User: The target is ADP-ribosylation factor GTPase-activating protein 1.

Target sequence: MASPRTRRVLKEVRTQDENNLCFECGAFNPQWVSVTYGIWICLECSGKHRGLGVHLSFVRSVTMDKWKDIELEKMKAGGNGKFRLFLEIQDDYDPSWSLQEKYNSRAAALFRDKVRWYICRVKKSI

Starting nanobody, numbered sequentially: EVQLVESGGGLVQPGGSLRLSCAASGFTSNTIGMGWFRQAPGQEREFVAWIRAVGGTTYYSDSAKGRFTISRDNAKNTVYLQMNSLKPEDTGVYFCAKLEYDPERRRGIRSWGQGTQVTVSS

Co-folded model of the target and the binder:
Amino acid sequence: MASPRTRRVLKEVRTQDENNLCFECGAFNPQWVSVTYGIWICLECSGKHRGLGVHLSFVRSVTMDKWKDIELEKMKAGGNGKFRLFLEIQDDYDPSWSLQEKYNSRAAALFRDKVRWYICRVKKSI
Amino acid sequence: EVQLVESGGGLVQPGGSLRLSCAASGFTSNTIGMGWFRQAPGQEREFVAWIRAVGGTTYYSDSAKGRFTISRDNAKNTVYLQMNSLKPEDTGVYFCAKLEYDPERRRGIRSWGQGTQVTVSS
Repeated sequence: MASPRTRRVLKEVRTQDENNLCFECGAFNPQWVSVTYGIWICLECSGKHRGLGVHLSFVRSVTMDKWKDIELEKMKAGGNGKFRLFLEIQDDYDPSWSLQEKYNSRAAALFRDKVRWYICRVKKSI
Repeated sequence: EVQLVESGGGLVQPGGSLRLSCAASGFTSNTIGMGWFRQAPGQEREFVAWIRAVGGTTYYSDSAKGRFTISRDNAKNTVYLQMNSLKPEDTGVYFCAKLEYDPERRRGIRSWGQGTQVTVSS
């Protein structure tokens, strides 16, 4: 179960960066995330993301899972808008990618690195 | 095949303003978005601003937020970048880019303009 602090942080993050709509399909008020990219996804798309494997997408329920502080920081570092923009400006981006192709792409790998690098900077500053 | 032509660059003093234009012509597939990148001498091209075709959502780099505004005129097939409060760090060649989806080839197509020089100097 998510702690009261976790719920408070995630409620705030949801209001930012287009996070109120499923990243994949646009369904309103997604209740799941992929922590790997800081993106918010609906139940149906969360199932598809679980099929990718945890190395490509680490899925969490907003309310049902216990959250680590590093996972909350990843949600702040990423986001639906940030990831959508990042993909669209990459040279190799192909809007016709299947889910498997998108998350195995160089663009997705670069964004995973971007989120990890941000977290390393935040840790250094603390 | 899409052709992108930038205009509006020039020499301006710090604190000044410029308005860049990017006119798109030629065959157009389903447009996903258009935007601006810039490149200073000896540096890699960096993102400045992007506007999505569907919904018109705009995005800005951290350095552009609050100072630059991207907009579009669909009737003229043109995208604009209003640049205010210009700084010497904004100096560079500004390139327009367009991302399209080609349903016949089932691929994305990215097009670039030739660039327009912006120089911010006393």

All structures and binding effects here are computed predictions, not laboratory measurements.

What does Tyr59→Thr/Gly108→Ile do to the binder?

Reply: Predicted affinity is far lower, so the starting design remains the baseline. In CDR2, Tyr59 hydrogen-bonds to target Glu18 and rests on Gly81 and Leu85, while Gly108 in CDR3 makes a backbone hydrogen bond to target Asp94. The variant has no reliable placement, and either substitution could be responsible.

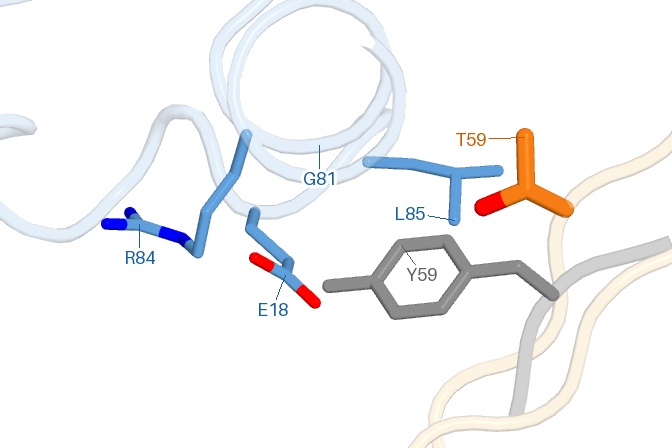
Tyr59→Thr, with the old side chain gray, the new one orange, and target Glu18, Gly81, Arg84 and Leu85 blue. Throughout, dashed lines are the polar contacts of just the one model drawn; only those that persist from model to model count as bonds in the text.

User: What about Tyr101→His in CDR3?

Reply: Predicted affinity is essentially unchanged, and the baseline stays. Tyrosine lies against target Pro95 and Ser96; histidine keeps the proline contact and hydrogen-bonds to the serine. A backbone bond to Ser96 also passes from binder Arg106 to Arg107, suggesting an even trade.

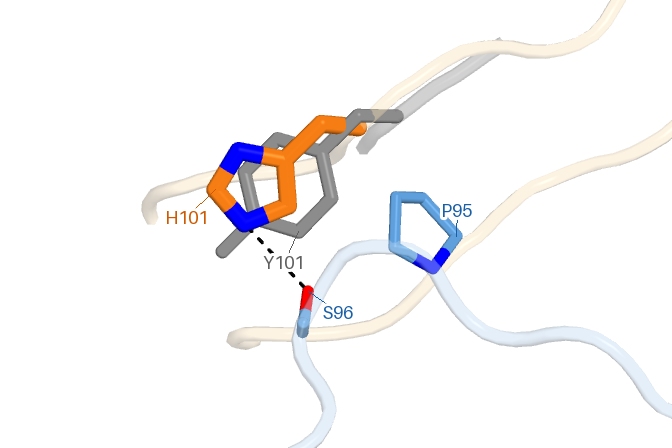
Tyr101→His beside target Pro95 and Ser96.

User: And Trp50→Gln in CDR2?

Reply: This step brings a large predicted loss and is dropped. Trp50 covers Leu85, Glu88 and Ile89 on a target helix and hydrogen-bonds to Glu88. Glutamine can also donate a hydrogen bond, yet the binding mode becomes uncertain, so the broad indole ring probably matters.

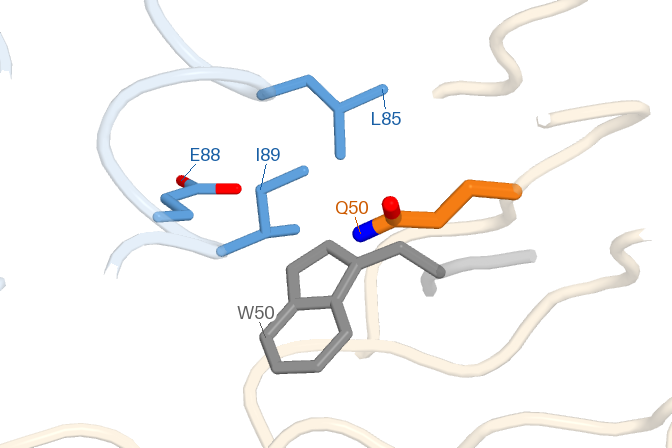
Trp50→Gln with target Leu85, Glu88 and Ile89.

User: How does Leu99→Asn/Tyr101→Met in CDR3 fare?

Reply: Predicted affinity is lower, so neither is kept. Leu99 touches target Glu88 and Tyr93, whereas asparagine only grazes Glu88, and Met101 finds no lasting partner. Binder Arg52, Gly108 and Arg110 also lose contacts with target Arg84, Asp94 and Gln90, respectively, suggesting a wider loosening.

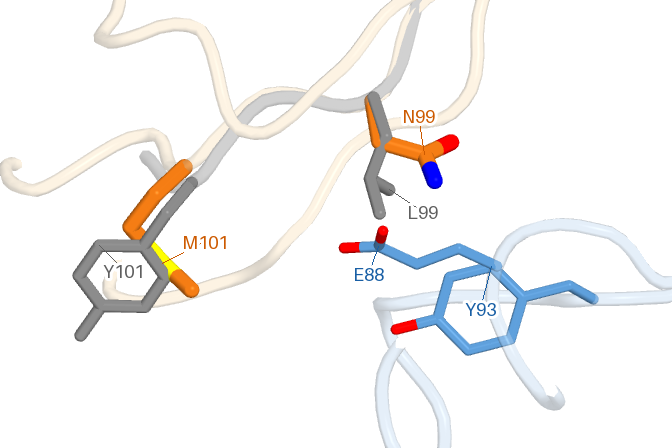
Leu99→Asn/Tyr101→Met near target Glu88 and Tyr93, with the old binder overlaid on the new pose.

User: What follows from Met34→Glu/Arg106→Gly/Arg107→Lys/Arg110→Asp?

Reply: A large predicted loss, leaving the baseline in place. Met34 in CDR1 has no stable target contact. In CDR3, Arg106 makes a backbone bond to target Ser96, and Arg107 brushes Asp94 and Ser96. Binder Arg110 rests on target Ile89 and hydrogen-bonds to the backbone of Glu88 and Gln90. Aspartate cannot donate those bonds, a plausible cause, but the variant has no dependable pose and the substitutions are not separated.

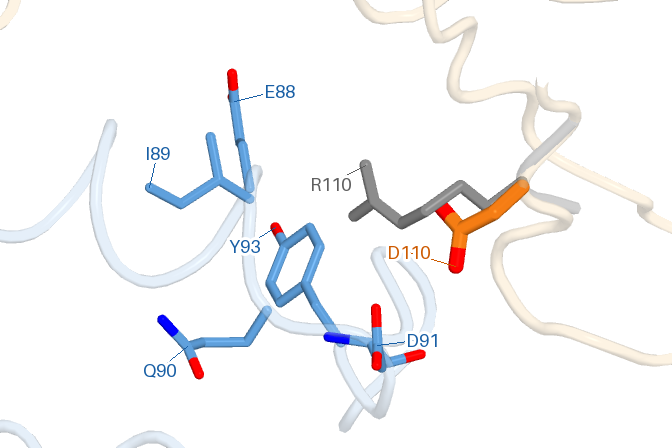
Arg110→Asp, overlaid on the earlier pose, near target Glu88, Ile89 and Gln90.

User: What about Glu104→Val/Gly108→Trp in CDR3?

Reply: Predicted affinity is higher, and this becomes the baseline. In place of glycine's backbone bond to target Asp94, Trp108 lies against Pro95 and hydrogen-bonds to Ser96. Binder Tyr101 gives up those two residues, and Leu99 leaves target Glu88. Aromatic rings pair well with proline, which may explain the gain, although Val104 could contribute indirectly; like the glutamate, it has no steady target partner.

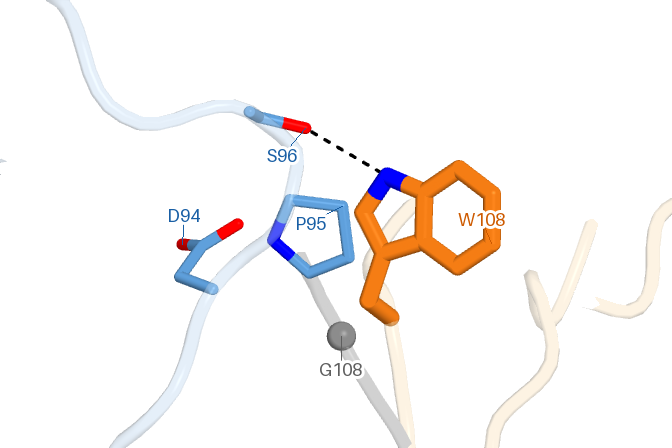
Gly108→Trp beside target Asp94, Pro95 and Ser96.

User: And Ile32→Pro/Met34→Glu/Glu100→Thr/Arg110→Lys?

Reply: The step gives a predicted gain, and all four carry forward. In CDR1, Pro32 keeps isoleucine's contact with target Pro95 but not Glu88. Lys110 reproduces arginine's interactions, and binder Trp108 gains contact with target Asp94. Binder positions 34 and 100 engage nothing consistently on the target, before or after. The contacts do not single out a cause.

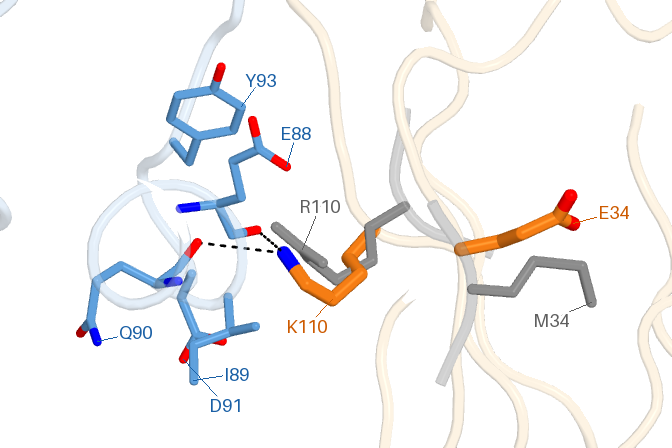
Arg110→Lys and Met34→Glu, with target Glu88, Ile89 and Gln90.

User: What does Lys110→Ile do?

Reply: Predicted affinity is much lower, so lysine stays. The variant cannot be placed with confidence. Isoleucine might still suit target Ile89, but its side chain cannot bond to the backbone of Glu88 and Gln90. This position appears to need a long, positively charged donor.

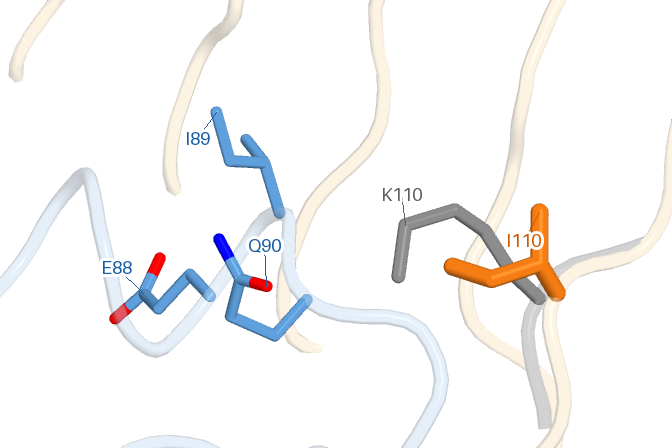
Lys110→Ile, overlaid on the earlier pose, with target Glu88, Ile89 and Gln90.

User: How about Pro32→Ile/Trp108→Gly/Ile109→Tyr/Lys110→Arg?

Reply: This is a predicted loss, and the baseline holds. Binder positions 32 and 110 keep their contacts, and 109 still has no stable one. Gly108 only skims target Asp94 and Pro95, which tryptophan covers. Binder Tyr101 and Arg106 regain target Ser96, while Tyr59 loses its packing against target Glu18. Removing the indole is a likely cause, though it is not isolated.

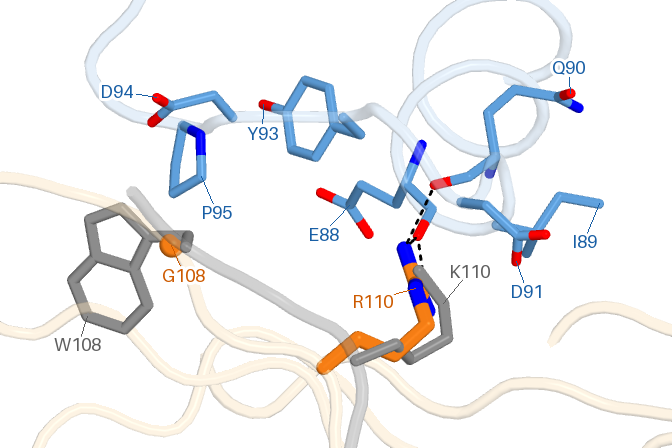
Lys110→Arg and Trp108→Gly, with target Glu88, Gln90, Asp94 and Pro95.

User: And Trp108→Val/Lys110→Phe?

Reply: The predicted loss is large, and both are discarded. No trustworthy pose emerges. Valine offers target Asp94 and Pro95 less surface, and phenylalanine cannot make lysine's hydrogen bonds, so both may contribute.

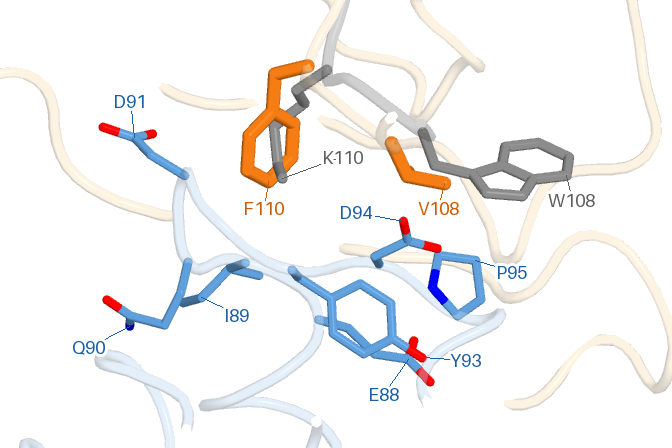
Trp108→Val/Lys110→Phe, overlaid on the earlier pose, near target Glu88, Gln90, Asp94 and Pro95.

User: What happens with Leu99→Thr?

Reply: Predicted affinity is higher, and Thr99 joins the baseline. Leucine sits against target Tyr93, whereas threonine only lightly meets Glu88 and Tyr93. Reduced contact does not explain the gain; perhaps a small, beta-branched residue better supports the base of CDR3.

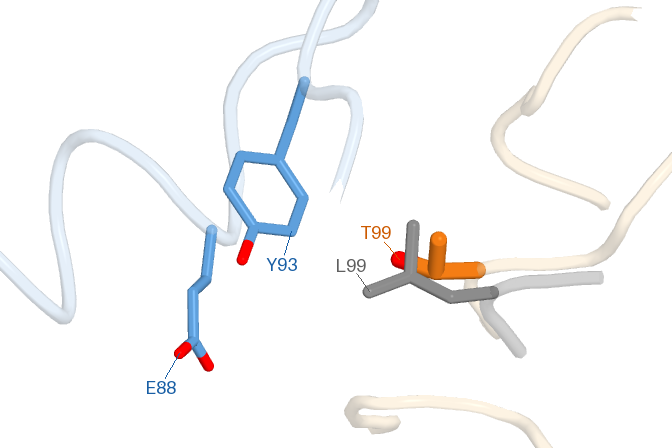
Leu99→Thr beside target Glu88 and Tyr93.

User: What about Pro32→Leu/Trp50→Leu/Arg52→Asn/Thr57→Ile?

Reply: Predicted affinity is far lower, and none is retained. In the baseline, Pro32 meets target Pro95, and Thr57 in CDR2 grazes target Glu18. Nearby Arg52 forms a salt bridge with target Glu88 while lying against the like-charged Arg84. Replacing both Arg52 and Trp50 plausibly weakens the hold on the helix, but the new pose is too uncertain to tell.

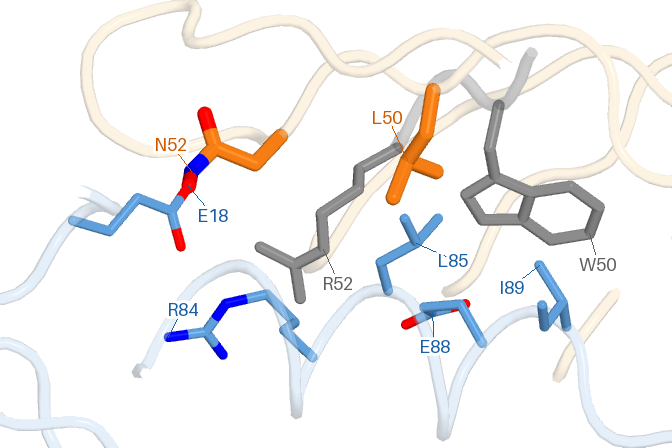
Trp50→Leu and Arg52→Asn, with target Arg84, Leu85, Glu88 and Ile89.

User: How does Tyr59→Phe/Thr99→Tyr fare?

Reply: It produces a large predicted loss, so the baseline stands. Phe59 keeps target Leu85 but loses Gly81 and Glu18, including the hydroxyl's hydrogen bond. Tyr99 reaches target Pro95 and the Glu88 backbone. Binder Pro32 gains contact with target Glu88, and Arg52 gains a salt bridge to target Glu18. However, binder Phe47, Arg52 and Trp108 lose packing against target Leu85, Glu88 and Asp94, respectively. The missing hydroxyl, the added bulk or both may shift the interface.

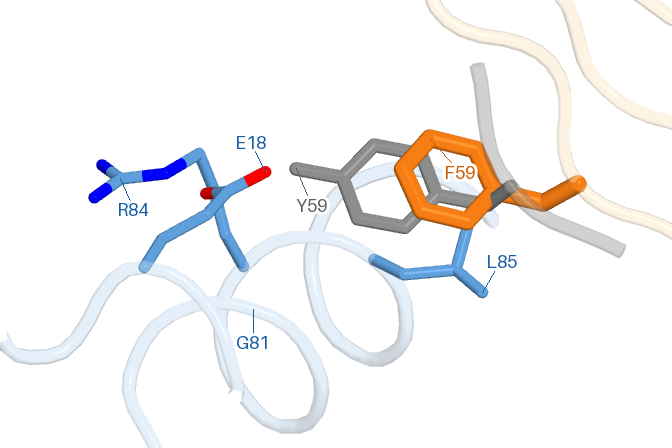
Tyr59→Phe with target Glu18, Gly81, Arg84 and Leu85.

User: And Trp50→Asp/Arg52→Asn/Tyr59→Trp/Thr99→Gln?

Reply: Predicted affinity is much lower, and the set is dropped. Without a reliable pose, the cause is uncertain. Asp50 would put negative charge near target Glu88 just as the Arg52 salt bridge disappears. Trp59 lacks the hydroxyl that meets target Glu18, and Gln99 lengthens a side chain that makes little contact.

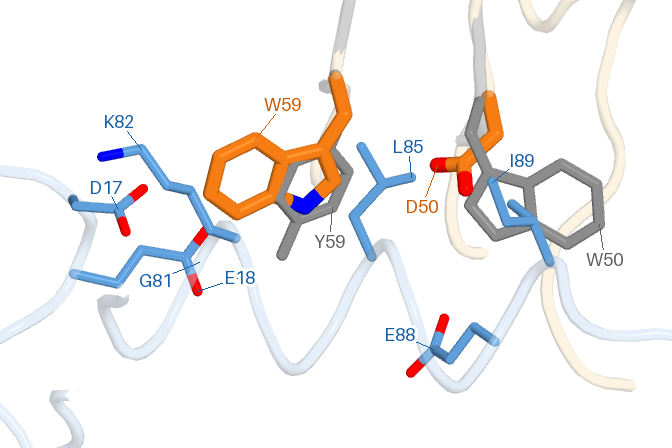
Tyr59→Trp and Trp50→Asp, overlaid on the earlier pose, with target Glu18, Leu85, Glu88 and Ile89.

User: What does Tyr59→Lys/Lys110→His do?

Reply: A large predicted loss results, and neither carries forward. The binding mode is unresolved. Lys59 lacks the ring that lies on target Gly81 and Leu85, while His110 is shorter than lysine and mostly neutral, probably a poorer partner for the target backbone at Glu88 and Gln90.

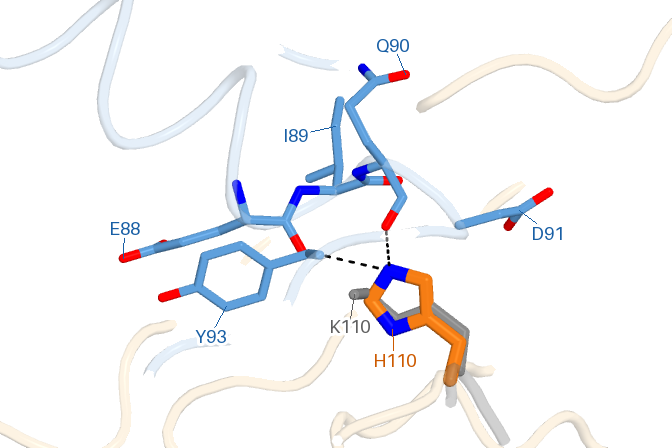
Lys110→His near target Glu88, Ile89 and Gln90.

User: Which design is best overall, and what does this target want?

Reply: The best carries Ile32→Pro/Met34→Glu/Leu99→Thr/Glu100→Thr/Glu104→Val/Gly108→Trp/Arg110→Lys. Its predicted affinity is far higher than the starting design's, and its interface is confidently modelled.

Final sequence: EVQLVESGGGLVQPGGSLRLSCAASGFTSNTPGEGWFRQAPGQEREFVAWIRAVGGTTYYSDSAKGRFTISRDNAKNTVYLQMNSLKPEDTGVYFCAKTTYDPVRRRWIKSWGQGTQVTVSS

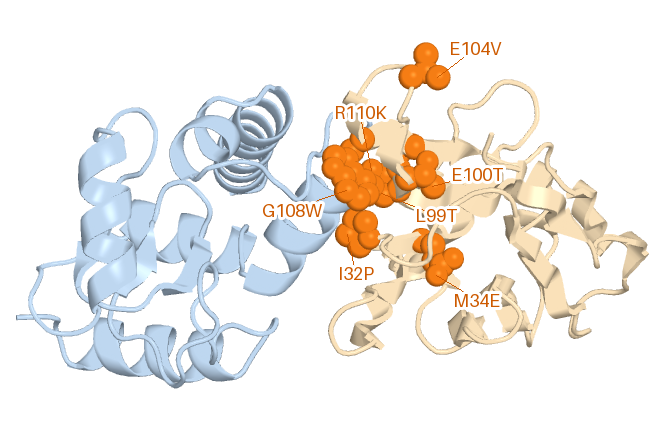
The final complex, with the target pale blue, the binder pale orange and side chains differing from the start as orange spheres.

The predictions favor aromatic cover for target Leu85 and Ile89, supplied by binder framework residues Phe37 and Phe47 together with Trp50 and Tyr59. They also favor polar partners for the target's glutamates: Trp50 and Arg52 for Glu88, and Tyr59 for Glu18.

Binder position 110 does best with lysine or arginine reaching the target backbone at Glu88 and Gln90. Binder Pro32 and Trp108 cover target Pro95, though both arrive alongside other substitutions, and threonine is preferred to leucine at 99.

The clearest things to avoid are exchanging the Trp50 ring for a smaller polar group and making position 110 hydrophobic. Replacing Arg52, Tyr59 or Trp108 also looks unfavorable, although that evidence comes only from combined substitutions.